A glutamate on an exposed strand, flanked by lysines and aromatic side chains, marked the binding site on this target, a gliding motility-associated C-terminal domain-containing protein from Flavobacteriaceae. The binder was a 117-residue nanobody. All structures and binding changes described here were computed, not measured.

Target sequence: MMDYPKYFTPNNDGYNDTWNIWSLKNQPESKIYIFDRFGKLIKQLSPAGEGWDGTFNGKPLPSTDYWFKAEYLDPKTGLNKEVNGHFSLKR

Starting nanobody: QWQLVESGGGLVQAGGSLRLSCTASGFTISDSYTGWYRQTAGNEREWVAFILRFGDTGYADSVKGRFTISRDNAKNTVYLQMNSLKPEDTAVYYCAAYDANTEEYSWGQGTPVTVSS

This is the structural model for those sequences.
């Protein structure tokens, strides 16, 4: 089971201010898609990037749950793999 | 430069079907998130469906079971098969692709769909 943060706190205190699937950082070609509860794509990330700061078009999004899909290569099998999950934005 | 062109819209009676097409140029459509959105006058664009790089799909609750998104990579084209159409489905339908390099969507021009009762 892939490890990912279950929440983040984008309050600019220097701790947990962004969300990413850091366990995939050695696969920068992986794609991570973040969706709101209506299924709208908010942001696409690389695991090697800075992550999501909880904004869309420069505006902070609400403290609630968000969903992700991650597309990466399973290093054991060499096959494409997809994982789904959710996490909380807490302000 | 990324370009998307929709076609297939028109006038149809309630209960009918339409298939929308979205053909991409300037990029490979299977390498990105692609989605269908729709817009009625005075409202923001509403997400309808997406298809991801590995082929996973998602649908808005209002269209689940009636609409199917698909992709033909050889034609660089995404489709929206719309069945059991309702007057509430009347809108301009837009194809969109997400460019991760610019962090912006590319949009088509839109194709109008009118569903009469």
């Amino acid at each position: 089971m892939m490890d990912y943060p279950k929440y983040f706190t984008p309050n600019n205190d220097g701790y947990n201010d962004t969300w990413n699937i850091w366990s995939l950082k050695n696969q920068p070609e992986s794609k991570i898609y973040i969706f709101d509860r209506f299924g709208k794509l908010i942001k696409q990330l690389s695991p090697a990037g800075e992550g999501w700061d909880g904004t869309f078009n420069g505006k902070p999004l609400p403290s609630t749950d968000y969903w992700f899909k991650a597309e990466y290569l399973d290093p054991k099998t060499g096959l494409n793999k997809e994982v789904n999950g959710h996490f909380s934005l807490k302000r | 430069q990324w370009q998307l062109v929709e076609s297939g819209g028109g006038l149809v009676q309630a209960g009918g079907s339409l298939r929308l097409s979205c053909t991409a140029s300037g990029f490979t459509i299977s390498d990105s998130y692609t989605g269908w959105y729709r817009q009625t006058a005075g409202n923001e664009r509403e997400w309808v469906a997406f298809i991801l790089r590995f082929g996973d799909t998602g649908y808005a609750d209002s269209v689940k079971g009636r609409f199917t998104i698909s992709r033909d990579n050889a034609k660089n084209t995404v489709y929206l098969q719309m069945n059991s159409l309702k007057p509430e489905d009347t809108a301009v339908y837009y194809c969109a692709a997400y460019d991760a390099n610019t962090e912006e969507y590319s949009w088509g021009q839109g194709t109008p769909v009118t569903v009469s009762s």

Residues were numbered sequentially along each chain, not by an antibody convention. In the starting model, the nanobody's CDR2 loop lay against that glutamate, target Glu71, while CDR1 and CDR3 met target Leu41. This design was the first baseline, the standard for comparison until a variant surpassed it.

## Design 1: position 103

Predicted binding with tyrosine in place of Glu103 was worse than that of the baseline. This CDR3 glutamate had formed a salt bridge with target Lys43, and the variant could not be placed reliably on the target. A neutral ring cannot pair charges with lysine, which probably explained the decline.

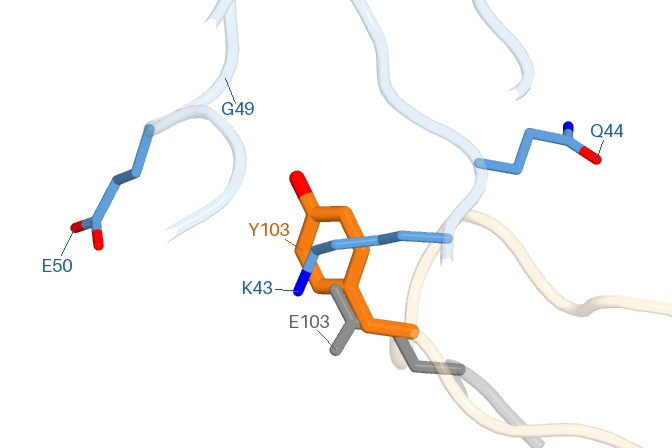
Tyrosine (new, orange) in place of Glu103 (old, gray), with target residues including Lys43 and Gln44 in blue. These views use one predicted model apiece and draw its polar contacts as dashes; some don't hold up in repeat predictions, and the text doesn't count them.

## Design 2: position 53

With glutamine in place of Arg53, the modelled complex showed essentially unchanged binding. The CDR2 arginine had made a salt bridge and a backbone hydrogen bond to target Glu71, but sat close to the positive charge of target Lys31. Glutamine lost those bonds, still rested against Lys31, and hydrogen-bonded to target Tyr33. Gains and losses apparently cancelled, and arginine stayed.

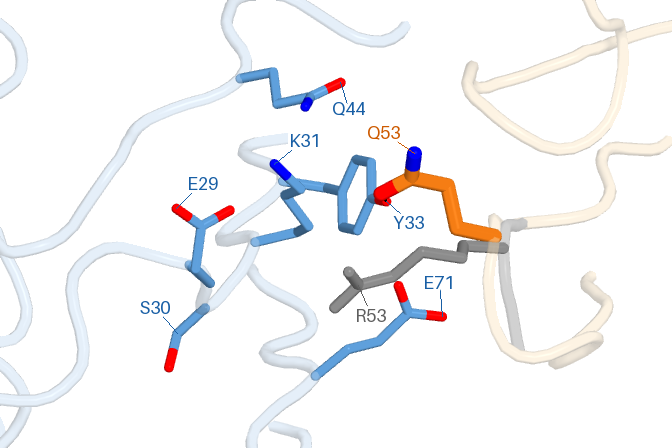
Glutamine in place of Arg53, near target Lys31, Tyr33 and Glu71.

## Design 3: position 52

As a result of tyrosine in place of Leu52, predicted affinity decreased sharply. This CDR2 leucine had nestled against target Tyr33, Phe35 and Lys69, whose rings and hydrocarbon stem suit a nonpolar partner. The variant had no dependable binding geometry, suggesting that either its ring or its hydroxyl fitted poorly.

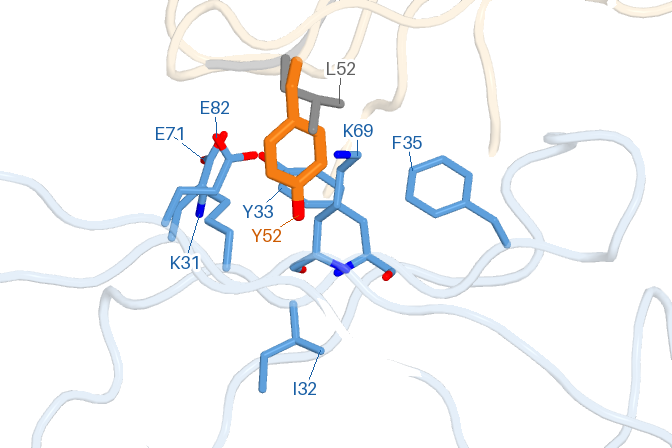
Tyrosine in place of Leu52, overlaid on the baseline pose beside target Tyr33, Phe35 and Lys69.

## Design 4: position 52

For phenylalanine in place of Leu52, the prediction was, in short, much worse. Again no convincing complex emerged. Because phenylalanine lacks the hydroxyl, the likelier problem in both designs was a large, rigid ring where a smaller branched chain had fitted.

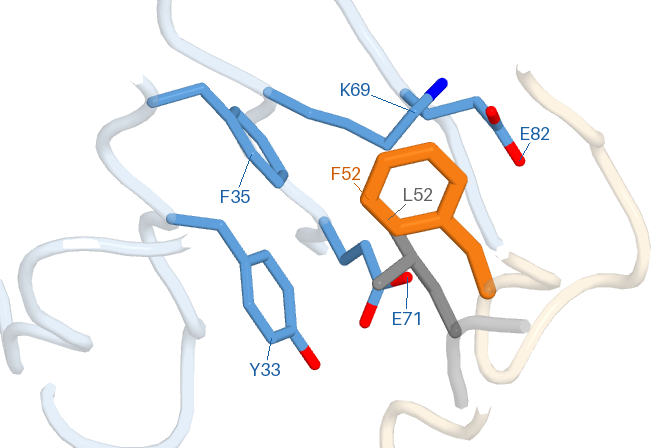
Phenylalanine in place of Leu52, with target Tyr33, Phe35 and Lys69.

## Design 5: position 31

With serine in place of Asp31, computed binding to the target was largely unaffected. Both versions of this CDR1 residue only grazed target Lys31, so the negative charge seemed to contribute little. The baseline kept aspartate.

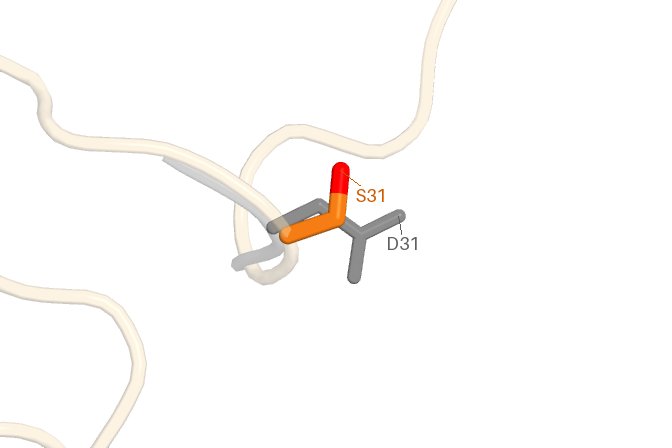
Serine in place of Asp31, with no target residue near enough to draw.

## Design 6: position 56

Engineering asparagine in place of Asp56 gave the target a far looser predicted partner. The CDR2 aspartate had lain against target Lys69 and Glu82, forming a salt bridge with the first while facing the like charge of the second. Asparagine, similar in size but neutral, yielded no reliable pose, perhaps because it gave up the bridge without gaining a substitute.

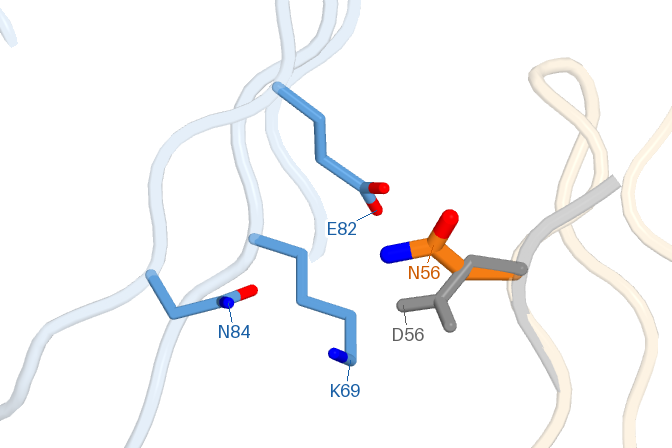
Asparagine in place of Asp56, overlaid on the baseline pose near target Lys69 and Glu82.

## Design 7: position 54

Predicted binding with lysine in place of Phe54 was far worse than that of the baseline. This CDR2 residue had covered target Glu71 and Asn80 and made a backbone hydrogen bond to Glu71. Although lysine could in principle pair with the glutamate, the variant's placement was uncertain. A flat packing surface seemed more valuable here than opposite charge.

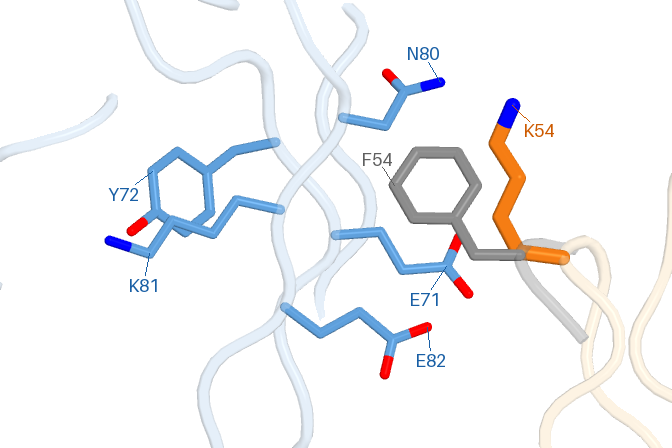
Lysine in place of Phe54, with target Glu71, Tyr72 and Asn80.

## Design 8: position 56

With tyrosine in place of Asp56, the modelled complex showed impaired binding. Tyrosine could not preserve the salt bridge to target Lys69, and no clear pose was found. It nevertheless cost less than asparagine had, so bulk alone did not explain this position.

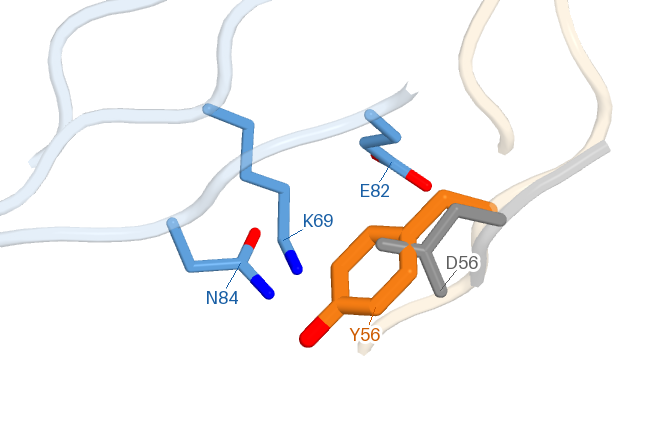
Tyrosine in place of Asp56, overlaid on the baseline pose near target Lys69, Glu82 and Asn84.

## Design 9: position 56

As a result of serine in place of Asp56, predicted affinity increased. Serine gave up the salt bridge to target Lys69 but replaced the repulsion from target Glu82 with a hydrogen bond. Its short hydroxyl side chain may have reached a geometry unavailable to asparagine or tyrosine. Nearby, binder Arg53 gained a hydrogen bond to the backbone of target Glu29 and no longer crowded the charge of target Lys31. This design became the baseline.

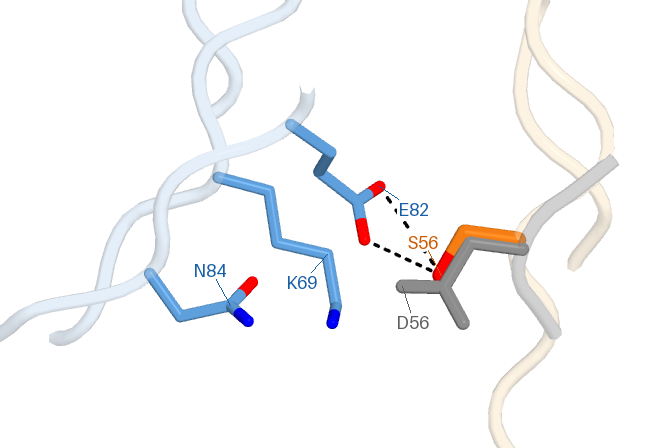
Serine in place of Asp56, with target Lys69, Glu82 and Asn84.

## Design 10: position 54

Proline in place of Phe54 earned a simple computed verdict: much worse. In the new baseline, phenylalanine lay across target Glu71, Tyr72 and Asn80. Proline removes the aromatic surface, lacks a backbone amide hydrogen and constrains the loop, any of which might explain why the variant found no settled position.

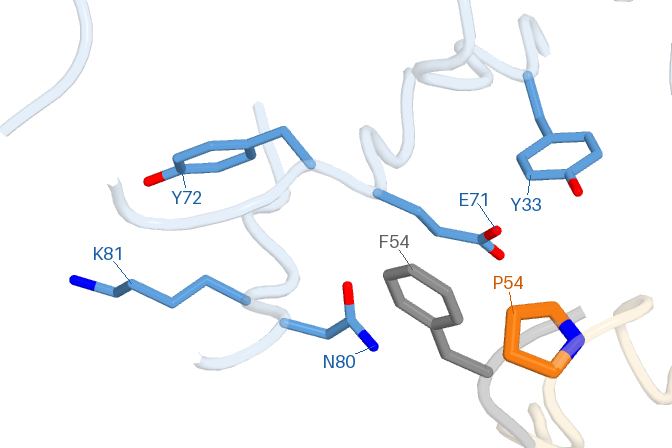
Proline in place of Phe54, with target Glu71, Tyr72 and Asn80.

## Design 11: position 32

With asparagine in place of Ser32, predicted binding to the target was better. Neither residue at this CDR1 position touched the target consistently, and the only new contact brought binder Arg53 back near the like charge of target Lys31. The contacts therefore did not explain the gain. Asn32 joined Ser56 in the baseline.

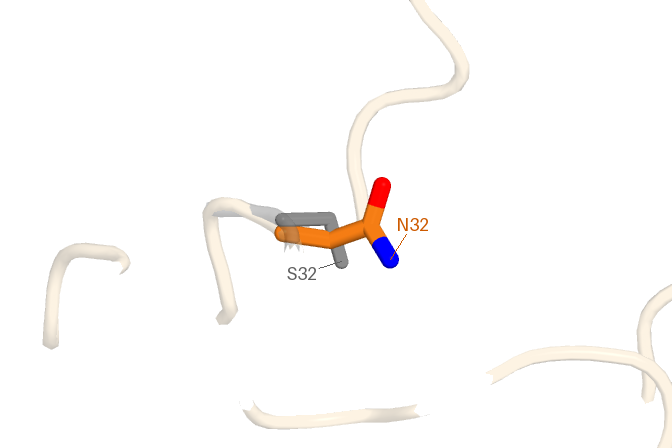
Asparagine in place of Ser32, with no target residue near enough to draw.

## Design 12: positions 53 and 54

Engineering threonine in place of Arg53 and tyrosine in place of Phe54 gave the target a partner predicted to bind about as tightly. Threonine kept the backbone bond to target Glu71 and added a hydrogen bond to target Tyr33, but lost the salt bridge and the contacts with target Glu29 and Lys31. Tyrosine preserved phenylalanine's contacts and also reached target Lys81. Elsewhere, binder Ala100 met target Gln44, while binder Tyr105 left target Phe56. The two mutations could not be judged separately, and neither was carried forward.

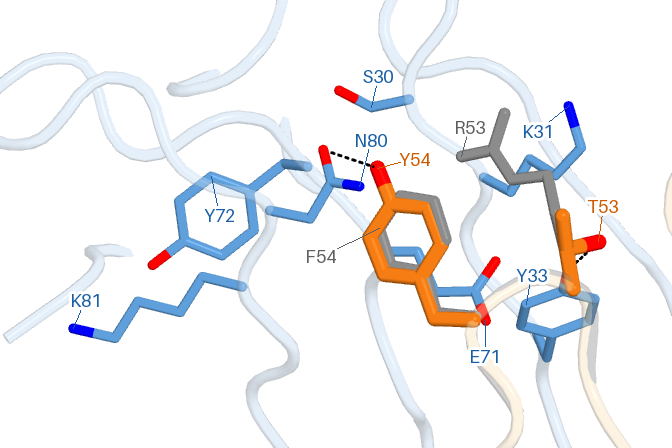
Threonine in place of Arg53 and tyrosine in place of Phe54, with target Tyr33, Glu71, Asn80 and Lys81.

## Design 13: position 54

Computed binding with threonine in place of Phe54 was far worse than that of the baseline. Threonine retained the backbone bond to target Glu71 and added another hydrogen bond there, but no longer reached target Tyr72 or Asn80. Binder Arg53 also lost its backbone bond to Glu71, and binder Tyr33 parted from target Tyr33. An extra polar bond apparently could not replace the ring's broad coverage.

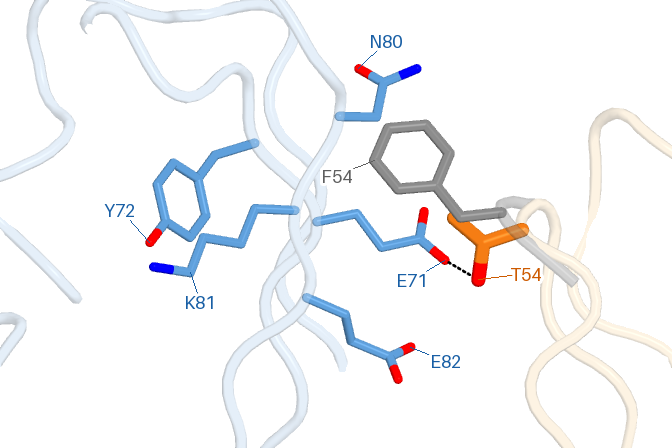
Threonine in place of Phe54, with target Glu71, Tyr72 and Asn80.

## Design 14: position 33

With glutamine in place of the binder's Tyr33, the modelled complex showed severely impaired binding. The CDR1 ring had pressed against target Tyr33 and Leu41, whereas the variant could not be positioned with confidence. A flexible, polar amide was probably a poor match for that hydrophobic patch.

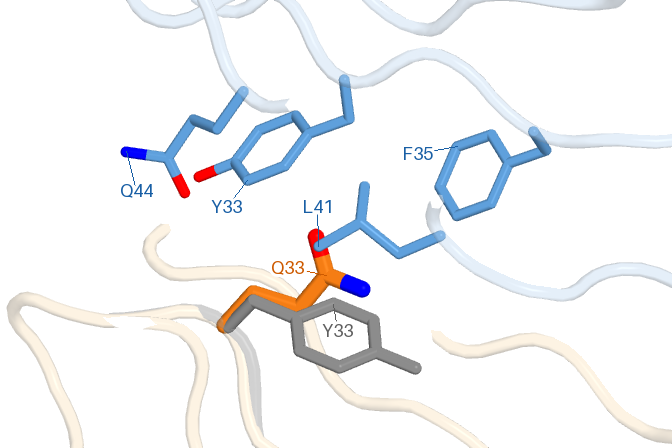
Glutamine in place of binder Tyr33, overlaid on the baseline pose beside target Tyr33, Phe35 and Leu41.

## Design 15: positions 34 and 53

For methionine in place of Thr34 together with glutamine in place of Arg53, the prediction was, in a word, better. Position 34, in CDR1, made no lasting target contact before or after. Glutamine gave up the salt bridge to target Glu71 and the bond to target Glu29, but lay against target Lys31 without repulsion. It made backbone hydrogen bonds to target Tyr33 and Glu71, and further hydrogen bonds to target Tyr33 and Gln44.

Binder Gly55 and Ser56 gained backbone bonds to target Glu71, and binder Leu52 now touched it, although binder Tyr33, Trp47 and Tyr105 lost packing against target Tyr33, Phe38 and Phe56, respectively. Closer pairing of CDR2 with the target strand plausibly outweighed these losses. Glutamine alone had been neutral on an earlier baseline and methionine was never tested alone, so neither could take sole credit. Both entered the baseline.

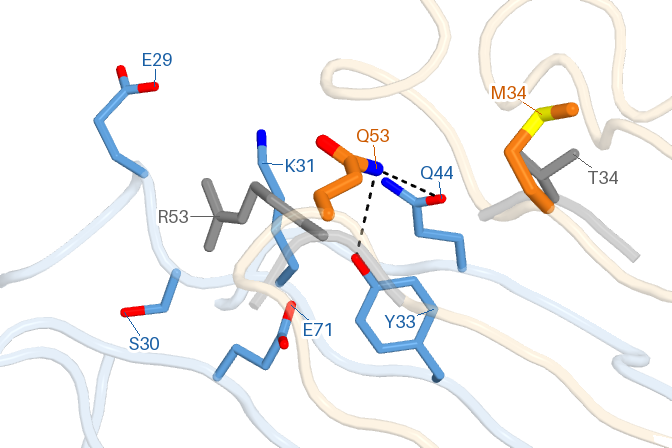
Methionine in place of Thr34 and glutamine in place of Arg53, with target Lys31, Tyr33, Gln44 and Glu71.

## Design 16: position 98

With glutamine in place of Tyr98, predicted binding to the target was much worse. The CDR3 tyrosine had leaned on target Leu41 and Gln44. Glutamine still touched Leu41 but exchanged the packing on Gln44 for hydrogen bonds. As at position 54, new polar bonds seemed not to repay the loss of a ring, and tyrosine stayed.

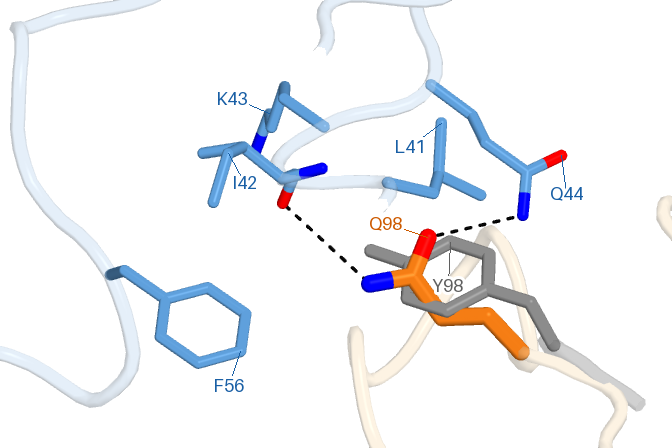
Glutamine in place of Tyr98, with target Leu41, Lys43 and Gln44.

Design 15 was the best overall, with far better predicted binding than the start and a confidently modelled interface. It carried Asn32, Met34, Gln53 and Ser56.

Final nanobody: QWQLVESGGGLVQAGGSLRLSCTASGFTISDNYMGWYRQTAGNEREWVAFILQFGSTGYADSVKGRFTISRDNAKNTVYLQMNSLKPEDTAVYYCAAYDANTEEYSWGQGTPVTVSS

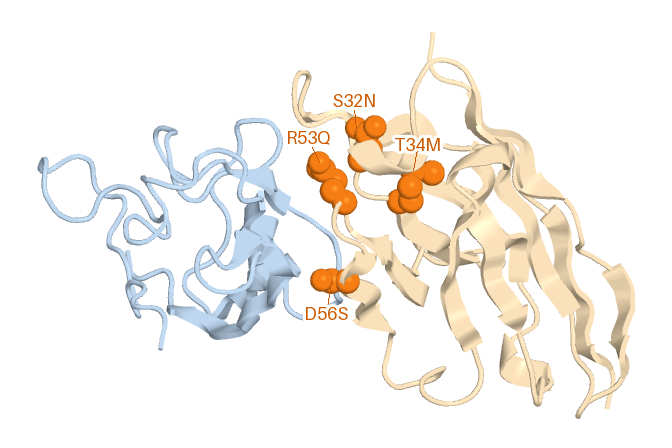
The final complex, with the target pale blue, the binder pale orange and side chains that differ from the start as orange spheres.

The predictions favored a binder whose CDR2 backbone paired with target Glu71, supported by leucine at 52, an aromatic ring at 54 and a small hydroxyl side chain at 56 facing target Glu82. Binder position 53 accepted several polar residues, with glutamine in the best combination. Around target Leu41, they favored tyrosines at binder positions 33 and 98, with glutamate at 103 opposite target Lys43. Binder Asn32 and Met34 belonged to the best design without steady contacts of their own. The mutations to avoid, by these predictions, were rings at 52, asparagine or tyrosine at 56, tyrosine at 103, and loss of the ring at 33, 54 or 98, even where the replacement added hydrogen bonds.